Mutating a minibinder against a Flavobacterium SRPBCC domain-containing protein

The binder covers a surface where the target's helices meet neighbouring strands and loops, an area rich in aromatic side chains and dotted with charged ones. The target is an SRPBCC domain-containing protein from Flavobacterium, possibly just one domain of it, and the binder is a helical miniprotein of 94 residues.

Target sequence: MASTIRVSEIYPVPPAEVWQALTDVHCMKFWYFNLKEFRAEPGFTFEFYGGKDENMQYLHRCTVLEVIPNKLLTYSWLYVGFKGISEVSFELTATAQGTLLQLTHSGISSFEQENKDFDCSEFQAGWNYILRISLKQYLTA

Starting binder sequence: MRARRRALRRLRDELLARIPEARRERAAESIDEILAQADDPDIDEEELLRAVVRRLRTLRAAFETPSPFLPYIPLTPEEIDDLVAYLERRIARR

In silico complex, binder last:
């Protein structure tokens, strides 16, 4: 597998509505992570625990890198206590059917020496669920 | 609005009653979030129940996904399946 994951999906709503889902913590808790705070500002750092097993949770730390409202959100992505750093980008494009979201998660290979759970296929499966099932259900419910 | 709030409170209590008592405190937050997402003042009770079923099925699908970043869900797959079955029977009786 390549160290870069790309997932695309179309949502039948305008870019501003997808943007709100990506940046408002009151929306995020229904499809994404339950964050205490989020600000779409370069340098803002947020953390969350993730992992399917109650006894094996990983602390994620992300720092916002680039923001173009309604168009682009990029943040870094690392695991506290592990080597490596990656970058996640959400790009929004208005289309005739609504909004095309293109996710790119690059640099995942920087994690592979540290833990089998950080294999590229694990991230691919996770983003497929989040964008194609969870966010899709949230925006079309 | 008082009637919808009472209906939501009754539904919440019904769903929690399906959860083993020892697990209800842990499950309550998830059930509250599910109900909050499904609630829409413009839909009737059957539509509300169907919206809750759709949300439960979305959460159930997360158990099929190995991933280091999906959040832990404090409902078991068996509990989710039971809640879905309960709600589907209730919808069918209407």
């Amino acid at each position: 597998m390549a160290s870069t994951i790309r997932v695309s999906e179309i949502y039948p709503v305008p870019p501003a509505e997808v943007w709100q889902a990506l940046t408002d913590v009151h929306c995020m808790k229904f499809w994404y992570f339950n964050l205490k705070e989020f600000r779409a500002e370069p340098g803002f750092t947020f953390e969350f625990y993730g992992g399917k097993d109650e006894n094996m949770q990983y602390l994620h730390r992300c720092t916002v890198l680039e923001v173009i409202p309604n168009k682009l959100l990029t943040y870094s992505w690392l695991y506290v206590g592990f080597k490596g750093i990656s970058e996640v980008s959400f790009e929004l494009t208005a289309t005739a059917q609504g909004t095309l979201l293109q996710l790119t998660h690059s640099g995942i290979s920087s994690f592979e020496q540290e833990n089998k759970d950080f294999d590229c296929s694990e991230f691919q499966a996770g983003w497929n669920y989040i964008l194609r099932i969870s966010l899709k259900q949230y925006l079309t419910a | 609005m008082r009637a919808r709030r009472r209906a939501l409170r009754r539904l919440r209590d019904e769903l929690l009653a399906r959860i083993p008592e020892a697990r209800r405190e842990r499950a309550a937050e998830s059930i509250d979030e599910i109900l909050a997402q499904a609630d829409d003042p413009d839909i009737d009770e059957e539509e509300l129940l169907r919206a809750v079923v759709r949300r439960l099925r979305t959460l159930r699908a997360a158990f099929e996904t190995p991933s280091p970043f999906l959040p832990y869900i404090p409902l078991t797959p068996e509990e989710i399946d039971d809640l879905v079955a309960y709600l589907e029977r209730r919808i069918a009786r209407r």

All structures and binding effects described here are computed, and none has been measured. Every mutation is in the binder. Each mutant is built on and compared with the reference, meaning the best design up to that point, which at first is the starting binder.

Is L70->F predicted to improve on the reference? No, it is a step backward. L70 lies in the binder's loop after helix 3, where it makes a backbone hydrogen bond with target G51 and rests against target Y129 and I130. With phenylalanine there, no reliable complex emerges. Both side chains are hydrophobic, so the larger, flatter ring may simply be a poor fit.

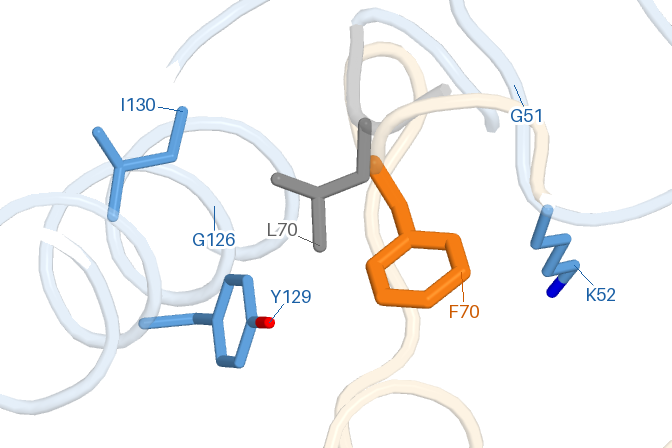
L70->F near target G51, K52, G126, Y129 and I130, with the old side chain gray, the new one orange and target residues blue. In every panel, a dashed line is a polar contact in that particular model; the text follows the consensus of the predictions, so the two can differ.

How does predicted binding shift, if at all, with R26->L? It shifts downward. R26, in binder helix 2, forms a salt bridge with target E54. Leucine has no charge to offer that carboxylate, which may be why the mutant cannot be placed on the target with confidence.

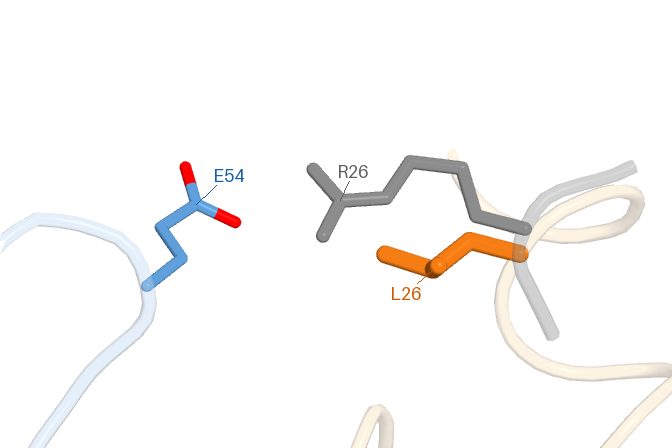
R26->L beside target E54.

Does P66->L make the binder less effective in the model? Yes, less effective. The binder's loop residue P66 lies against target E122, whereas the leucine mutant has no dependable binding position. Proline restricts the backbone, so its value may lie in holding the loop's shape.

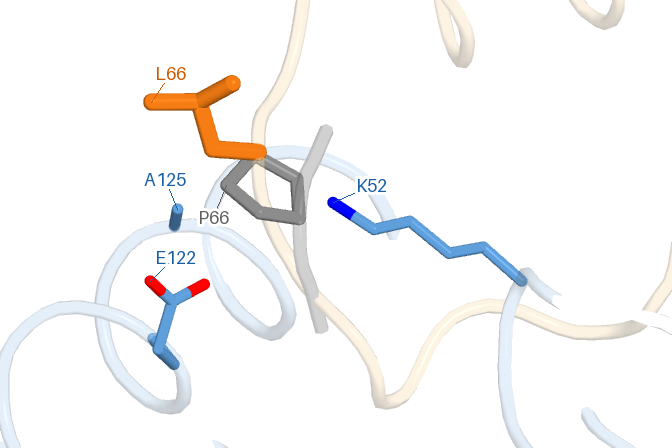
P66->L with target K52, E122 and A125.

Does S67->P/L70->N enhance predicted affinity? No, it diminishes it, and the bound structure becomes uncertain. In the reference loop, the backbone of S67 hydrogen-bonds to target E122, while L70 meets target Y129 and I130. Proline removes a backbone NH and asparagine brings a polar amide to a hydrophobic contact. Either could be responsible.

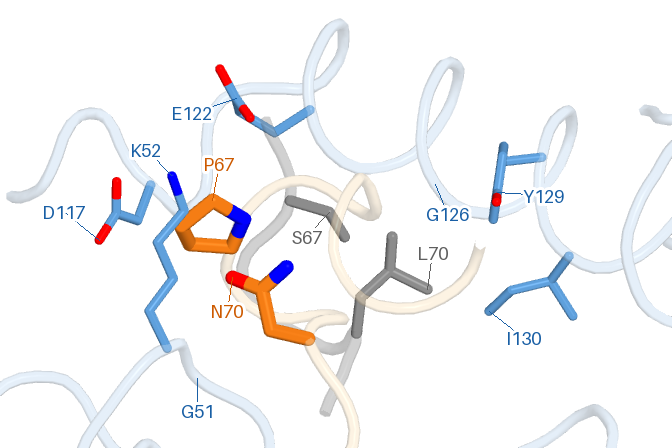
S67->P/L70->N amid target G51, K52, D117, E122, G126, Y129 and I130.

Is the binder expected to bind better or worse with T65->V/F69->E? Far better, and this mutant becomes the reference. Both positions are in the binder's loop. T65 touches target A125; valine keeps that contact, reaches target Y129 and hydrogen-bonds through its backbone to target K52. F69 sits among target F33, H60, W77, F123, G126 and W127, while glutamate instead hydrogen-bonds to target H60 and Y79 and leans on the latter.

The neighbours adjust too. Binder S67 and P68 gain backbone hydrogen bonds with target K52, and S67 now presses against target E122, although P68 loses target Y58, H60 and F118. Valine plausibly suits a nonpolar patch, and glutamate may satisfy polar groups within an aromatic pocket, but neither mutation can take the credit alone.

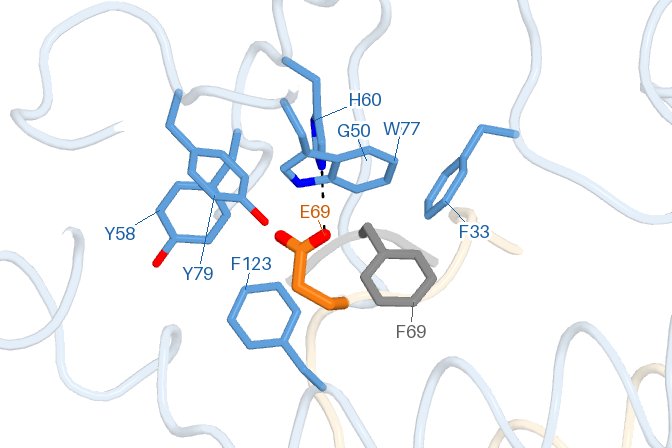
The F69->E mutation with target F33, G50, Y58, H60, W77, Y79 and F123.

Is L70->D/Y72->P an improvement in the calculations? No, it is a large step backward, with no trustworthy complex. In the new reference, binder L70 nestles among target K52, G126, Y129 and I130, and Y72, further along the loop, hydrogen-bonds to target E54 and the backbone of G51. Aspartate puts charge on a largely nonpolar surface, and proline removes the tyrosine ring and constrains the backbone. Their effects cannot be separated.

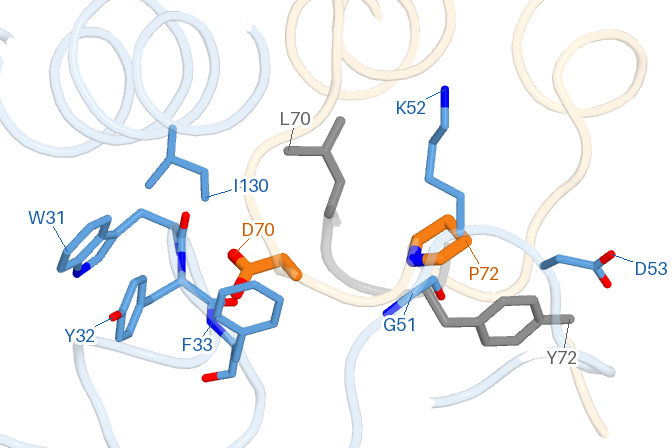
L70->D/Y72->P, overlaid on the earlier design's pose, with target W31, Y32, F33, G51, K52, D53 and I130.

Which way, if any, does A61->L move predicted binding? Sharply downward. A61, in binder helix 3, only grazes target Y129. The leucine mutant docks differently, with L61 against target T63 and L65, away from the original site. The added hydrophobic group may favor a competing arrangement, though the contacts do not establish why.

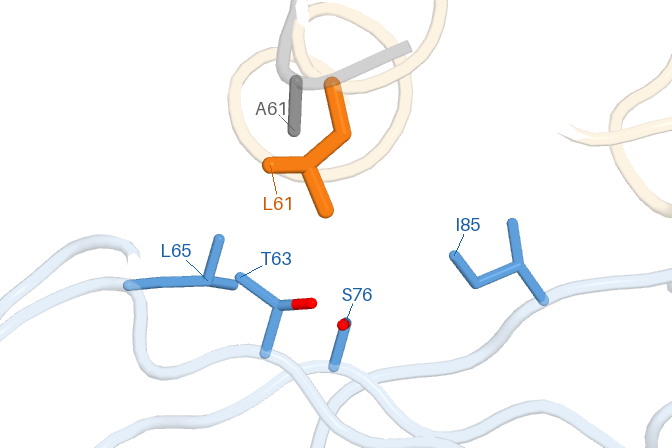
A61->L with target T63, L65, S76 and I85, the old binder overlaid on the new pose.

Does A61->E weaken modelled binding? No, it strengthens it, and E61 is carried into the reference. Where alanine brushes target Y129, glutamate extends from helix 3 to lie against target I133. No salt bridge appears, so its methylene groups may supply packing while its charged tip stays in water. Given the leucine result, size alone is an unlikely explanation.

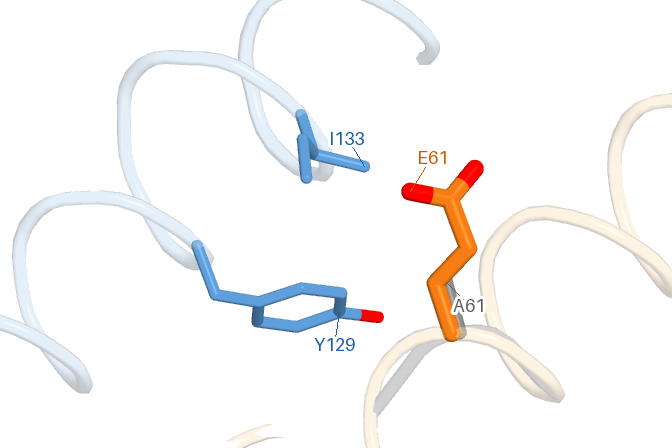
A61->E beside target Y129 and I133.

Does D82->A show higher computed affinity than the reference? No, the two are comparable, and D82 stays. This position is in binder helix 4, where neither aspartate nor alanine keeps any lasting contact with the target, so the charge appears to matter little.

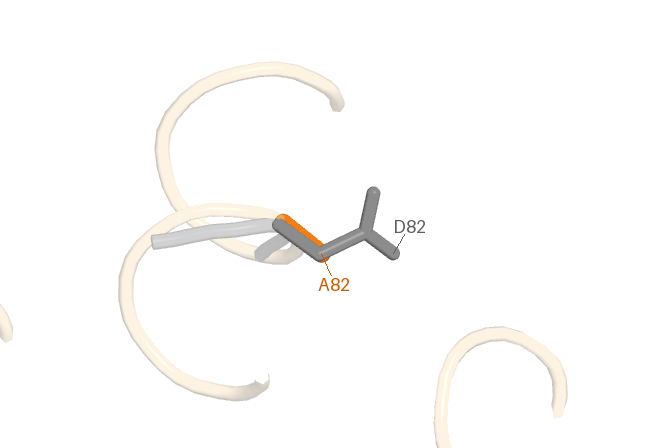
D82->A, with no target residue close enough to be drawn.

Does P68->W leave predicted binding better or worse? Better, and this mutant is the next reference. The loop proline touches target D117 and E122 and makes a backbone hydrogen bond with target K52. Tryptophan retains these, spreads onto target G51, Y58, Y79 and F118, and adds hydrogen bonds to the backbone of target D117 and, from its own backbone, to E122.

Nearby, binder S67 reaches target A125, and binder E69 trades its packing on target Y79 for F33 and H60. The broad indole probably fills an aromatic recess that proline leaves partly empty, and its ring NH suits a backbone carbonyl.

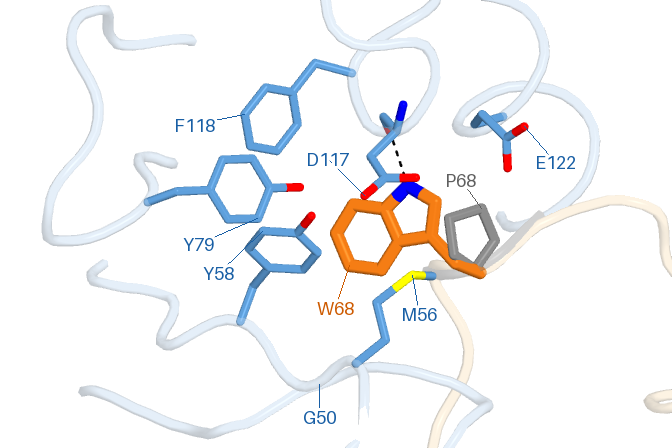
P68->W among target G50, M56, Y58, Y79, D117, F118 and E122.

Is Q37->L predicted to be an advance on the reference? No, it is roughly equal and is not kept. Q37, in binder helix 2, lies against target F30 and Y138 and hydrogen-bonds to target Q137. Leucine preserves the aromatic contacts without the hydrogen bond, suggesting that this bond contributes little.

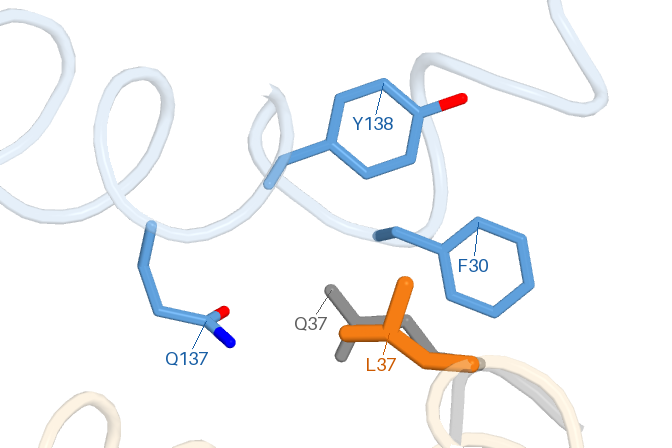
Q37->L with target F30, Q137 and Y138.

What happens to computed binding with W68->P/L70->S? It falls steeply, and no convincing bound structure remains. Restoring proline gives up the indole's contacts with target Y58, Y79 and F118, while serine is too small and polar to cover target Y129 and I130 as leucine does. An earlier reference tolerates P68, which casts suspicion on the serine, but both may contribute.

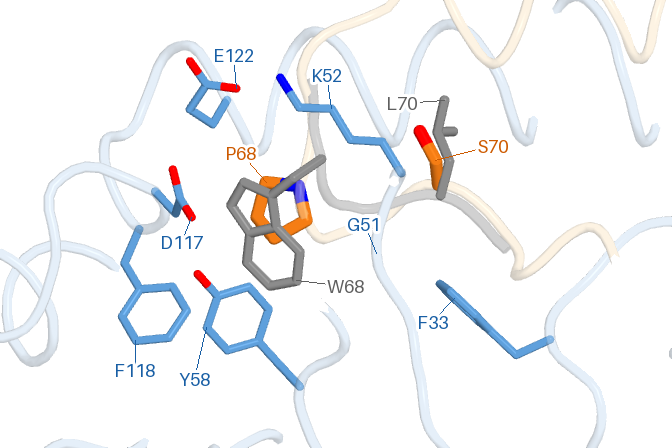
W68->P/L70->S with target F33, G51, K52, Y58, D117, F118 and E122.

Is the binder predicted to be less effective with Q37->S? No, it is about equally effective, and glutamine stays. Serine still touches target F30 but loses target Y138 and the hydrogen bond to Q137. Together with the leucine mutant, this suggests that the position tolerates changes in both size and polarity.

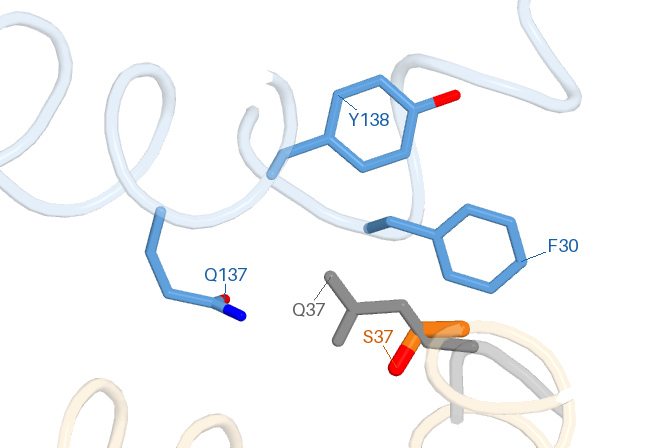
Q37->S with target F30, Q137 and Y138.

Does V65->N raise the expected affinity? No, it greatly lowers it. Binder V65 sits on target A125 and Y129, with its backbone hydrogen-bonded to target K52; asparagine leaves the docking unresolved. Valine, like the original threonine, branches next to the backbone and carries methyl surface, so the unfavorable result may reflect both loop shape and nonpolar packing.

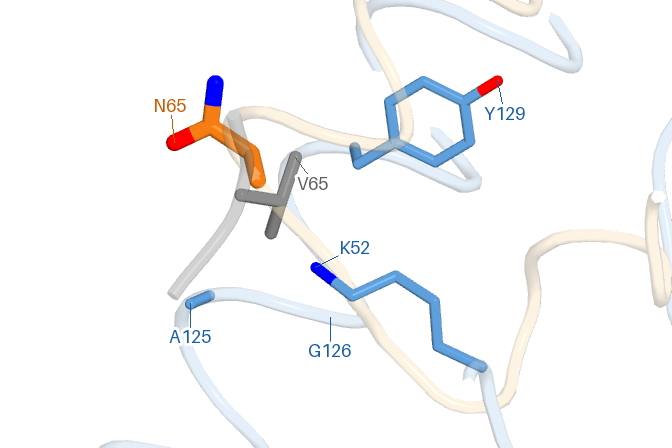
V65->N, overlaid on the earlier design's pose, with target K52, A125, G126 and Y129.

Is modelled binding better or worse with L70->A? Far worse, with no well-defined complex. Alanine could in principle keep the backbone hydrogen bonds to target G51 and K52, but it lacks leucine's reach toward target Y129 and I130. Since phenylalanine also fares poorly, the site seems to need a hydrophobic group of a particular size and shape.

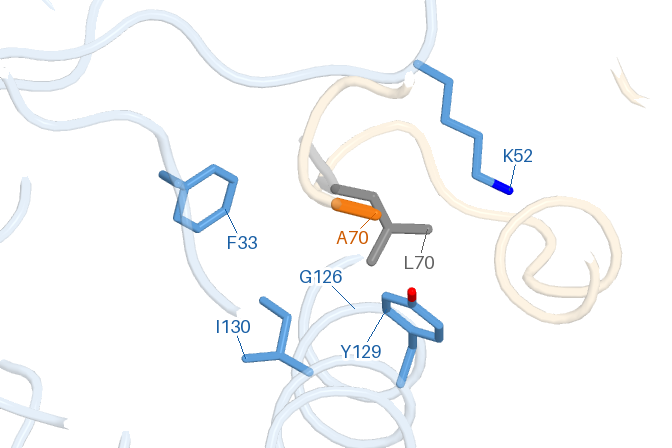
L70->A with target F33, K52, G126, Y129 and I130.

Does S67->D/W68->Y improve on the reference in the prediction? No, it is a major setback, and the binder's placement is unreliable. Binder S67 hydrogen-bonds to target K52 and the backbone of E122. Aspartate there could be repelled by the E122 carboxylate, while tyrosine may not reproduce the indole's coverage or its hydrogen bond to target D117. The pairing leaves the cause open.

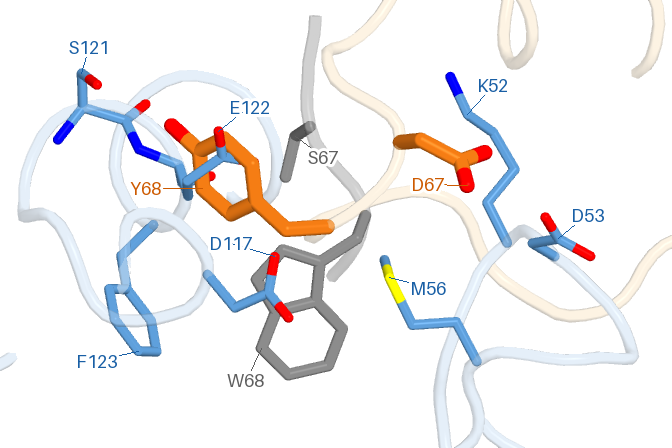
S67->D/W68->Y, overlaid on the earlier design's pose, with target K52, D53, M56, D117, S121, E122 and F123.

How does predicted binding respond to I73->L? It drops sharply. Neither side chain at this binder loop position touches the target consistently, so the contacts do not explain the loss. An indirect effect on the loop's shape is possible.

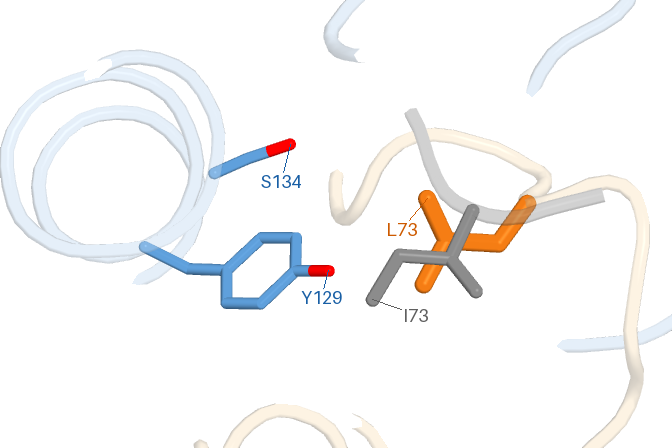
I73->L with target Y129 and S134, the old binder overlaid on the new pose.

The best design overall carries A61->E/T65->V/P68->W/F69->E. It is predicted to bind far better than the starting binder, with a confidently modelled interface.

Final binder sequence: MRARRRALRRLRDELLARIPEARRERAAESIDEILAQADDPDIDEEELLRAVVRRLRTLREAFEVPSWELPYIPLTPEEIDDLVAYLERRIARR

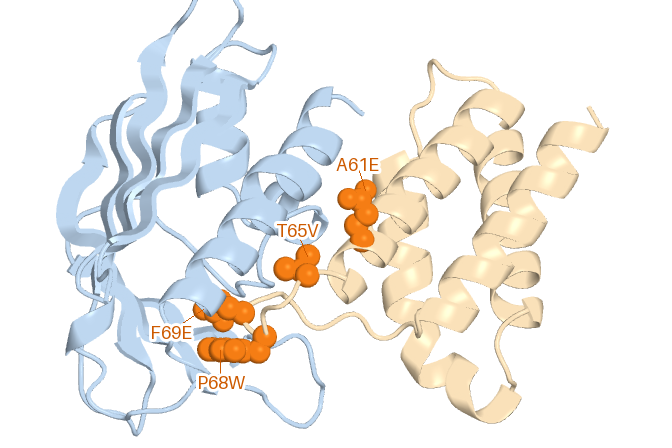
The whole final complex, with the target pale blue, the binder pale orange and side chains that differ from the start as orange spheres.

The predictions favor a binder whose loop, from position 65 to 72, carries the interface and makes backbone hydrogen bonds with target G51 and K52. They favor tryptophan at binder position 68 for the recess lined by target Y58, Y79 and F118, and leucine at 70 against target Y129 and I130. Valine at 65, on target A125 and Y129, and glutamate at 69, bonded to target H60 and Y79, are favored as a pair. Outside the loop, glutamate suits position 61 beside target I133, and arginine suits 26 opposite target E54. Binder positions 37 and 82 accept the replacements tried without predicted gain.

The same predictions argue for keeping binder P66 and I73 and, less directly, S67 and Y72, which are changed only alongside other residues. They advise against leucine at 26, 61, 66 or 73, asparagine at 65, and phenylalanine or alanine at 70, where polar replacements also appear only in mutants that fare worse.